The target, large ribosomal subunit protein bL21 (rplU) of Prochlorococcus marinus: MAEKPAAKPKAAAAKAEAKDQSDSYAIVEASGQQFWLQPNRYYDLDRLQAAVDDTVTLENVLLIKDGKNDTTVGQPYVKGASVELKVMDHRRGPKIIVYKMRPKKKTRRKNGHRQELTRVMVQSISIDGKALS

The starting antibody Fv: VH: QVQLQESGPGLVKPSQTLSLTCTVSGYSITSLYWWHWIRQHPGKGLEWIGSIYYSGSTDYNPSLKSLVTISADTSKNQFSLKLSSVTAADTAVYYCARSEYELVGYFDYWGQGTTVTVSS VL: DIQMTQSPSSVSASVGDRVTITCKASRGISSYVAWYQQKPGKAPEPLIYAASSLQSGVPSRFSGSGSGTDFTLTISSLQPEDFATYYCQQYAMFPLTFGQGTKLEIK

A model of the two together, with the target as the first chain:
């Protein structure tokens, strides 16, 4: 299987989407990373222990922007906030070659690292049981 | 060379189930691709119907969600569309299409299309 | 749902003309825009993805630009084979949606 490891352009998209104040989003913490999640979009997260088609709920929500209301910022997490995800697939990410140089050893280590990923579709973003748009 | 070919009946009566099959050649449907159904109404634009991912997971246009089922038969390298309770509004040219894993929702290959008429 | 609005709905032009077709999204979609060409009786064919990237095999007279909500497809010097209907399409959010099409006709 030839992996198609085209770089994912998600960071630029997130910035452009933030300019549209009508959109809702949540910033969540998962596996020590932060993700900017919008409804009805897919994202690649670190491997989750859920099966394909399962729903996963994320509750470590750092920030919620309601497209119609103000931003809610957590301390550190927004109480009563959650993001529901549908698991679409599991895969290993693109192969990344990591070079490590040690001056006195003159060693170059070539490491074919592939991150384990779960692709999810954001189903809803909720606060206190009320889904945002 | 990847090729997609739609097949199924061209005429369907109202209230029946429309059933179409897309045969894929050149690649396995279990490869890292996303498989779609799209239709084009007479004199109107294009409408995405739904998708089946290589994992077997499905996603449907909310406007059709209760009426549509997309499935795959990996042994025949085919994926299929069923649309229940059809009306004249479902008369269209139906296309199957593909997206690469990193460009989901961009359709880089299309079938030739098959015309379906819903009429008594 | 994100609506994609194309303009003009039709355009008459001569071989050699420069033609510009626009597409406006109802919400910001970054650069998640594709353009397709469709000739009568044929399936749509991809031209551009990611707003400005040319699909393999597409002539360099086709170009795309834009980000956010406003996108353009430009044909720098129209050729006889370019008379067709053109569609924009967003793939930023589901459901995936298309513009209504722009018919490019020979003058």
């Amino acid at each position: 299987m030839a992996e198609k490891p085209a770089a994912k352009p998600k960071a630029a998209a997130a910035k452009a989407e933030a300019k549209d104040q009508s959109d809702s989003y949540a910033i969540v913490e998962a596996s020590g990373q932060q993700f900017w999640l919008q409804p009805n979009r897919y994202y690649d997260l670190d491997r989750l222990q859920a099966a394909v088609d399962d729903t996963v709920t994320l509750e470590n929500v750092l920030l919620i922007k309601d497209g119609k209301n103000d931003t809610t910022v957590g301390q550190p997490y927004v109480k009563g906030a959650s993001v529901e995800l549908k698991v679409m697939d599991h895969r290993r990410g693109p192969k990344i070659i990591v070079y490590k140089m040690r001056p006195k050893k003159k060693t170059r280590r070539k490491n074919g690292h592939r991150q384990e990923l779960t692709r999810v579709m954001v189903q809803s973003i909720s606060i206190d049981g009320k889904a945002l748009s | 060379q990847v090729q997609l070919q739609e097949s199924g009946p061209g005429l369907v009566k109202p209230s029946q189930t429309l059933s179409l099959t897309c045969t894929v050649s050149g690649y396995s449907i279990t490869s890292l691709y996303w498989w779609h159904w799209i239709r084009q109404h007479p004199g109107k634009g294009l409408e995405w119907i739904g998708s089946i991912y290589y994992s077997g997971s499905t996603d449907y246009n909310p406007s059709l969600k209760s009426l549509v089922t997309i499935s795959a038969d990996t042994s025949k390298n085919q994926f299929s569309l069923k649309l229940s309770s059809v009306t004249a509004a479902d008369t269209a040219v139906y296309y199957c299409a593909r997206s690469e894993y990193e460009l989901v929702g961009y359709f880089d290959y299309w079938g030739q299309g098959t015309t379906v008429t819903v009429s008594s | 749902d994100i609506q994609m609005t194309q303009s003009p709905s039709s355009v008459s032009a001569s071989v050699g003309d420069r033609v510009t077709i626009t597409c406006k999204a109802s919400r910001g979609i970054s650069s998640y825009v594709a353009w397709y060409q469709q000739k009568p009786g044929k399936a749509p064919e991809p031209l551009i993805y990611a707003a400005s990237s040319l699909q393999s095999g597409v002539p360099s007279r086709f170009s795309g630009s834009g980000s956010g909500t406003d996108f353009t497809l430009t044909i720098s010097s129209l050729q006889p084979e370019d008379f067709a209907t053109y569609y924009c399409q967003q793939y930023a959010m589901f459901p995936l949606t298309f513009g209504q099409g722009t018919k490019l006709e020979i003058k």

Antibody residues carry H: or L: for the heavy or light chain and are numbered sequentially along each; target residues have no prefix. Every structure and reported effect came from computational prediction, not measurement.

The site lay mainly on the target's strands and mixed charged with nonpolar side chains. In CDR-H3, H:Y101 hydrogen-bonded to D89, R91 and R119, H:E102 formed a salt bridge with R91, and H:V104 rested against Y42. CDR-H2 covered M88 and D89, while CDR-L3 met N40, R41 and M121. Each design was compared with its parent sequence, the best up to that point.

## Design 1: CDR-L3

L:A92W + L:F94Q ranked worse than the starting sequence. L:A92 had only grazed R41, whereas L:F94 had packed against M121 and shared a backbone hydrogen bond with N40. The variant could not be placed reliably on the target. Lost nonpolar packing or the bulk of tryptophan may have been responsible, but the two were not separated.

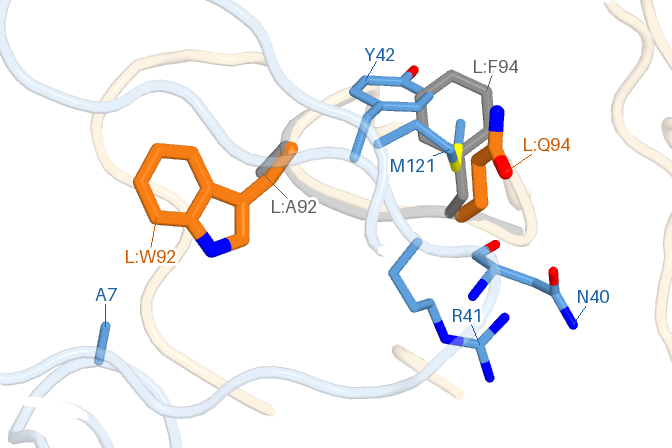
L:A92W + L:F94Q with the parent laid onto the new pose, showing old side chains in gray, new ones in orange, and target residues including N40, R41 and M121 in blue. The close-ups each come from a single predicted structure, whose polar contacts are dashed; the text counts only contacts that most of the models share.

## Design 2: CDR-L3

With L:A92Q + L:F94M, the ranking was essentially unchanged, and the starting sequence remained the parent. Glutamine packed against R41, while methionine kept the backbone bond to N40 and touched both Y42 and M121. A flexible nonpolar side chain could apparently stand in for phenylalanine, although opposing effects of the two substitutions could not be excluded.

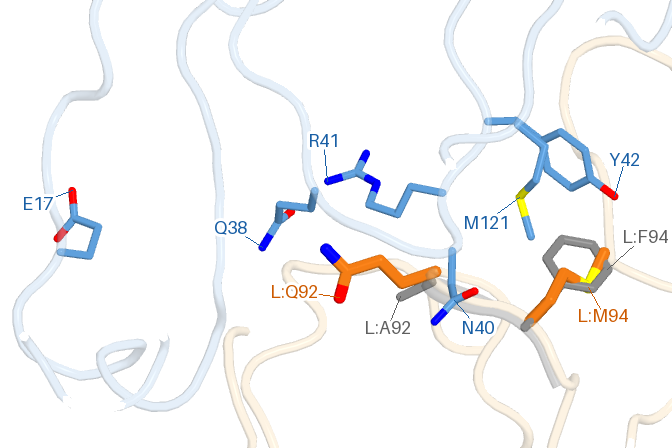
L:A92Q + L:F94M beside target residues N40, R41, Y42 and M121.

## Design 3: CDR-L1 and CDR-L3

L:G28S + L:A92Y improved the modelled interface greatly and became the parent sequence. Where alanine had scarcely reached R41, L:Y92 packed against it, hydrogen-bonded to it through the backbone, and also bonded to Q38. Tyrosine suits such a spot, offering a flat face to arginine and a hydroxyl to a nearby amide. Position L:28 stayed peripheral, brushing A16 instead of D20. The contacts suggested that tyrosine contributed more, though neither substitution was made alone.

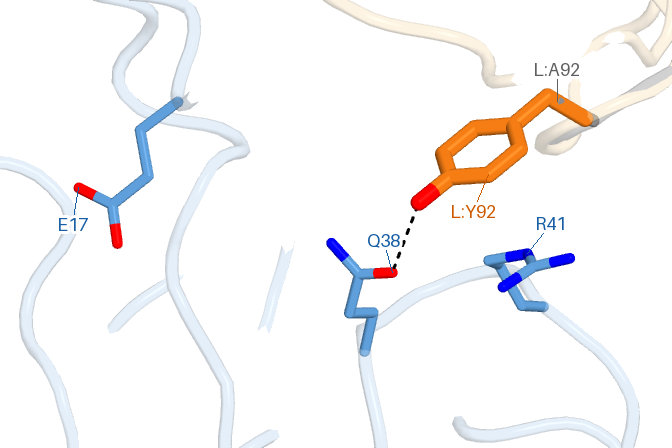
L:A92Y with target residues E17, Q38 and R41.

## Design 4: CDR-H3

H:V104Q was computed to be strongly unfavorable. Valine had lain against Y42; with glutamine, no dependable pose emerged. The likely reason was that a polar amide, costly to strip of water, made a poor replacement for hydrocarbon beside the aromatic ring.

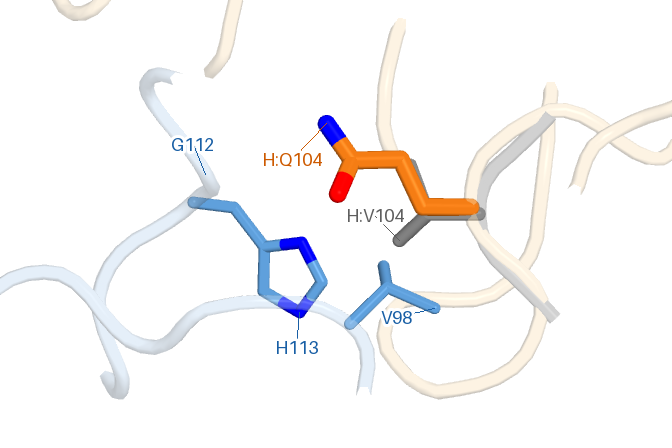
H:V104Q with the parent laid onto the new pose, alongside target residues V98, G112 and H113.

## Design 5: CDR-H3

H:V104I ranked about level with the parent sequence and was not retained. Isoleucine, nonpolar and β-branched like valine, preserved the contact with Y42. Elsewhere, H:W34 gained packing against R119 and L:R27 lost its salt bridge to D23. The extra carbon brought no net benefit.

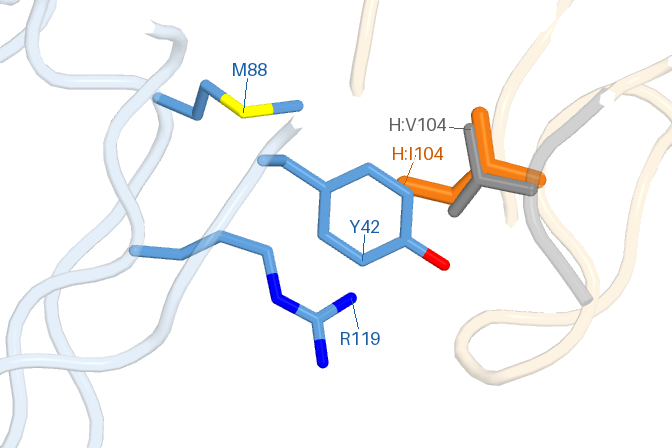
H:V104I near target residues Y42, M88 and R119.

## Design 6: CDR-L1

The substitution L:R27I was computed to be neutral, so the parent sequence stood. Arginine had packed against D23 and formed a salt bridge with it, whereas isoleucine merely skimmed Q21 and S22. That ion pair therefore seemed dispensable, as those at the watery rim of an interface often are.

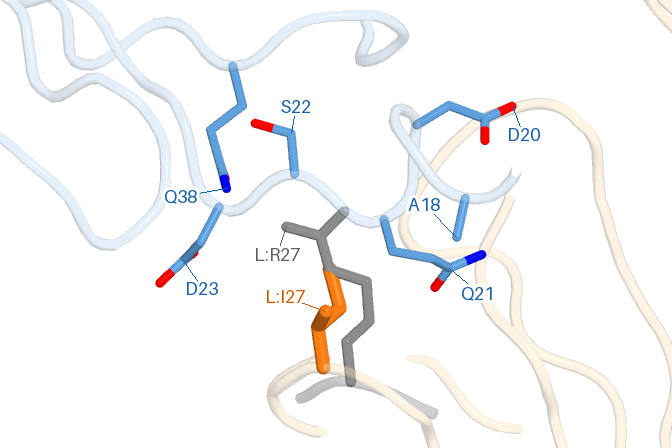
L:R27I beside target residues Q21, S22 and D23.

## Design 7: CDR-H3

H:V104L ranked higher and was carried forward. Leucine packed against Y42, as valine and isoleucine had, but it branches one carbon farther from the backbone and may have fitted the ring better. Other contacts also moved: H:D59 gained a salt bridge with K86, and H:S57 replaced H:S55 in bonding to the backbone of M88. The series suggested that this position needed a nonpolar side chain, with shape deciding among the candidates.

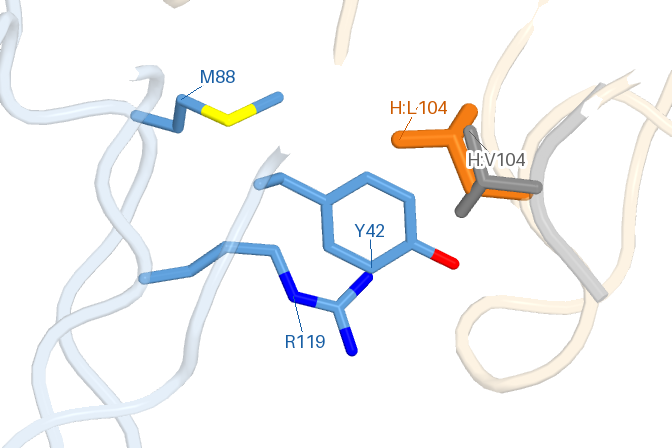
H:V104L with target residues Y42, M88 and R119.

## Design 8: CDR-H1, CDR-H2 and CDR-L3

Under H:W34R + H:D59Y + L:M93E, the modelled interface deteriorated sharply. H:R34 gave up tryptophan's packing against M88. H:Y59 exchanged the K86 salt bridge for packing against K86, M88 and M121. Of methionine's contacts with Q38, N40 and R41, L:E93 kept only N40, and its carboxylate came near that of D20. Lost packing and charge repulsion were both plausible causes, and no single substitution could be blamed.

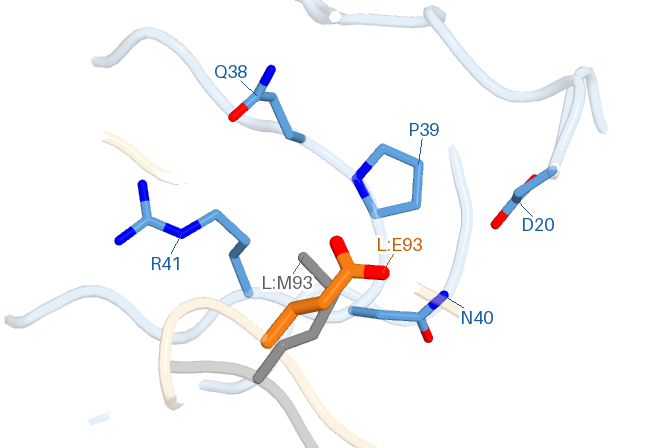
L:M93E among target residues D20, Q38, N40 and R41.

## Design 9: CDR-H1 and CDR-H3

H:W34T + H:Y101A + H:E102Q ranked far lower than the parent sequence and yielded no trustworthy pose. In the parent, H:W34 had covered M88, H:Y101 had bonded to D89 and packed against R91 and R119, and H:E102 had formed salt bridges with both arginines. Removing two aromatic side chains and a negative charge together probably left this patch with too little to hold.

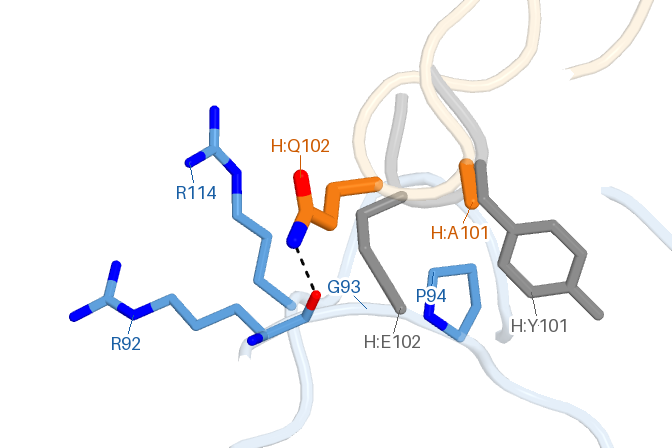
H:Y101A + H:E102Q with the parent laid onto the new pose, alongside target residues R92, G93, P94 and R114.

## Design 10: CDR-H2 and CDR-L3

The combination H:S55K + H:S57I + L:F94Y was computed to be highly unfavorable. Lysine formed a salt bridge with D89, which serine had hardly touched. Isoleucine packed against V52, D53 and M88 but lost serine's hydrogen bond to the M88 backbone. L:Y94 retained the N40 and M121 contacts while losing Y42. These changes did not clearly explain so large a decline; perhaps the close approach of CDR-H2 to the target backbone suited small polar residues.

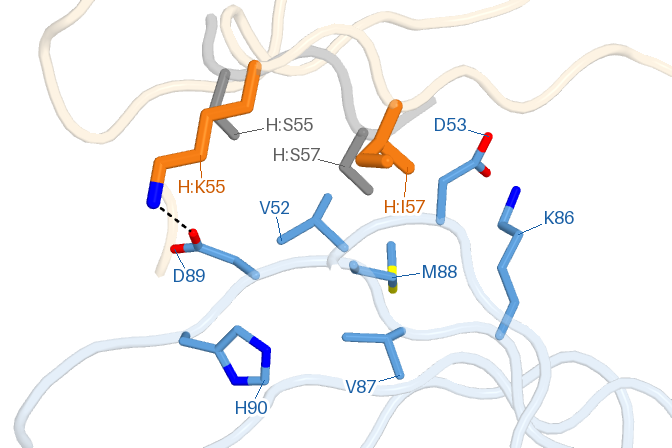
H:S55K + H:S57I against target residues V52, D53, M88 and D89.

## Design 11: CDR-H1, CDR-H3 and CDR-L1

H:W34Y + H:Y101W + L:R27Q ranked slightly better and became the parent sequence, with a shifted pose. H:Y34 traded packing against M88 for hydrogen bonds to D89 and R119. H:W101 preserved tyrosine's contacts with D89, R91 and R119 and extended to D44 and L117, consistent with a broader ring that still donates a hydrogen bond. L:Q27 relinquished the D23 salt bridge, a loss already tolerated in design 6. The small gain could not be assigned to any one substitution.

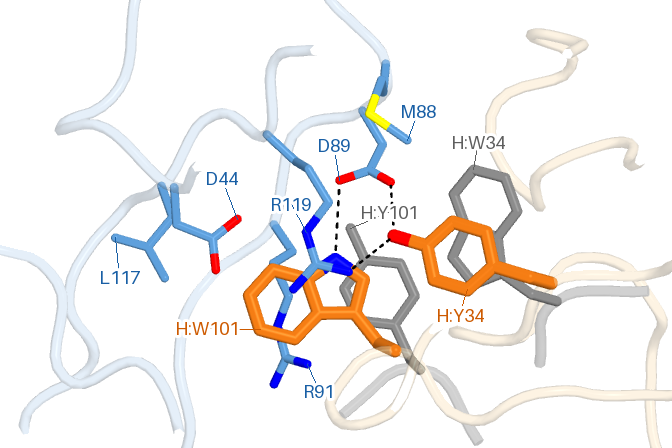
H:W34Y + H:Y101W with target residues D44, M88, D89, R91, L117 and R119.

## Design 12: CDR-H2 and CDR-L1

H:D59K + L:Q27S made no appreciable difference to the ranking and was not kept. The charge reversal removed the salt bridge to K86, but the pose shifted and lysine lay against M121. Serine at L:27, like glutamine, made only glancing contact. The K86 ion pair thus appeared replaceable, possibly offset by a new hydrogen bond from L:Y32 to R41.

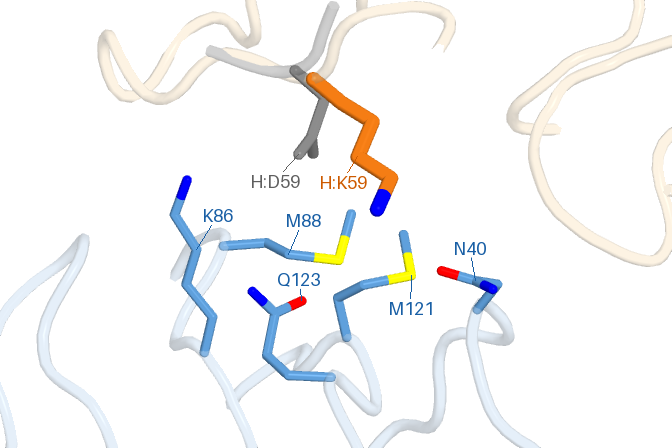
H:D59K near target residues K86, M88 and M121.

## Design 13: CDR-H1, CDR-L1 and CDR-L3

After H:Y34H + L:Y32V + L:Y92E, the modelled interface neither improved nor deteriorated appreciably, and the parent sequence stayed. Histidine lost the hydrogen bonds to D89 and R119, and valine lost tyrosine's contact with P9. In a shifted pose, L:E92 no longer bonded to Q38 but still packed against R41 and added a salt bridge to it. Either that pairing compensated for the losses, or the lost contacts had mattered little.

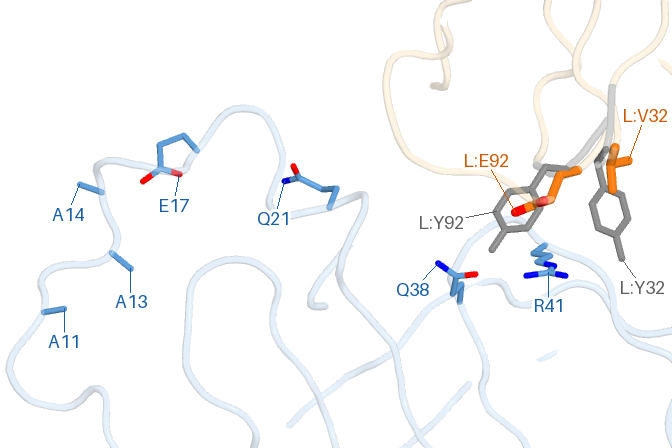
L:Y32V + L:Y92E with target residues including E17, Q38 and R41.

## Design 14: CDR-L3

L:Y92D alone ranked on a par with the parent sequence and was not adopted. The pose shifted, and aspartate replaced tyrosine's hydrogen bonds to Q38 and R41 with salt bridges to K8 and R41, while still packing against the arginine. An aromatic ring was evidently not essential in this background, where complementary charge seemed to serve about as well.

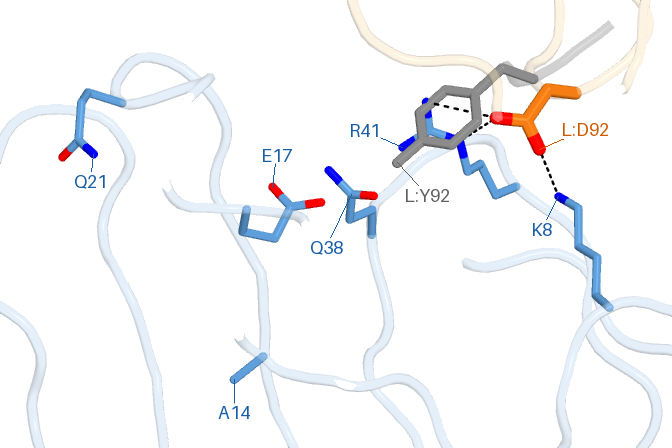
L:Y92D beside target residues K8, Q38 and R41.

## The resulting sequence

Design 11 was the best overall: VH: QVQLQESGPGLVKPSQTLSLTCTVSGYSITSLYYWHWIRQHPGKGLEWIGSIYYSGSTDYNPSLKSLVTISADTSKNQFSLKLSSVTAADTAVYYCARSEWELLGYFDYWGQGTTVTVSS VL: DIQMTQSPSSVSASVGDRVTITCKASQSISSYVAWYQQKPGKAPEPLIYAASSLQSGVPSRFSGSGSGTDFTLTISSLQPEDFATYYCQQYYMFPLTFGQGTKLEIK

It carried H:W34Y + H:Y101W + H:V104L + L:R27Q + L:G28S + L:A92Y, ranked far higher than the start, and had a confidently predicted interface.

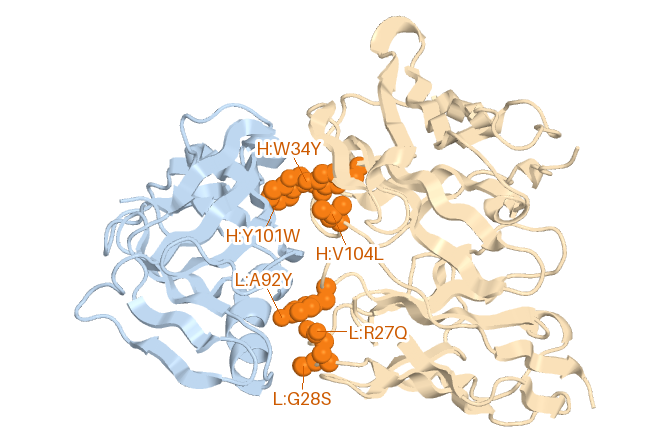
The whole final complex, with the target in pale blue, the antibody in pale orange, and side chains that differ from the start as orange spheres.

## What the predictions favored

In CDR-H3, the predictions favored an aromatic hydrogen-bond donor at H:101 against D89, R91 and R119, an acidic H:102 beside R91, and a nonpolar H:104, preferably leucine, against Y42. In CDR-L3, they favored engaging R41 from L:92 with tyrosine or a carboxylate, next to nonpolar residues at L:93 and L:94. Serines at H:55 and H:57 suited the strand around M88. Of these preferences, only those at H:104 and L:92 drew on single substitutions. The salt bridges from L:27 and H:59 appeared optional.

The clearest thing to avoid was a polar amide at H:104. The predictions also disfavored combinations that stripped the ring and charge from H:101 and H:102, placed charges at H:34 and L:93, or paired a more polar L:94 with tryptophan at L:92 or with bulky replacements for the CDR-H2 serines.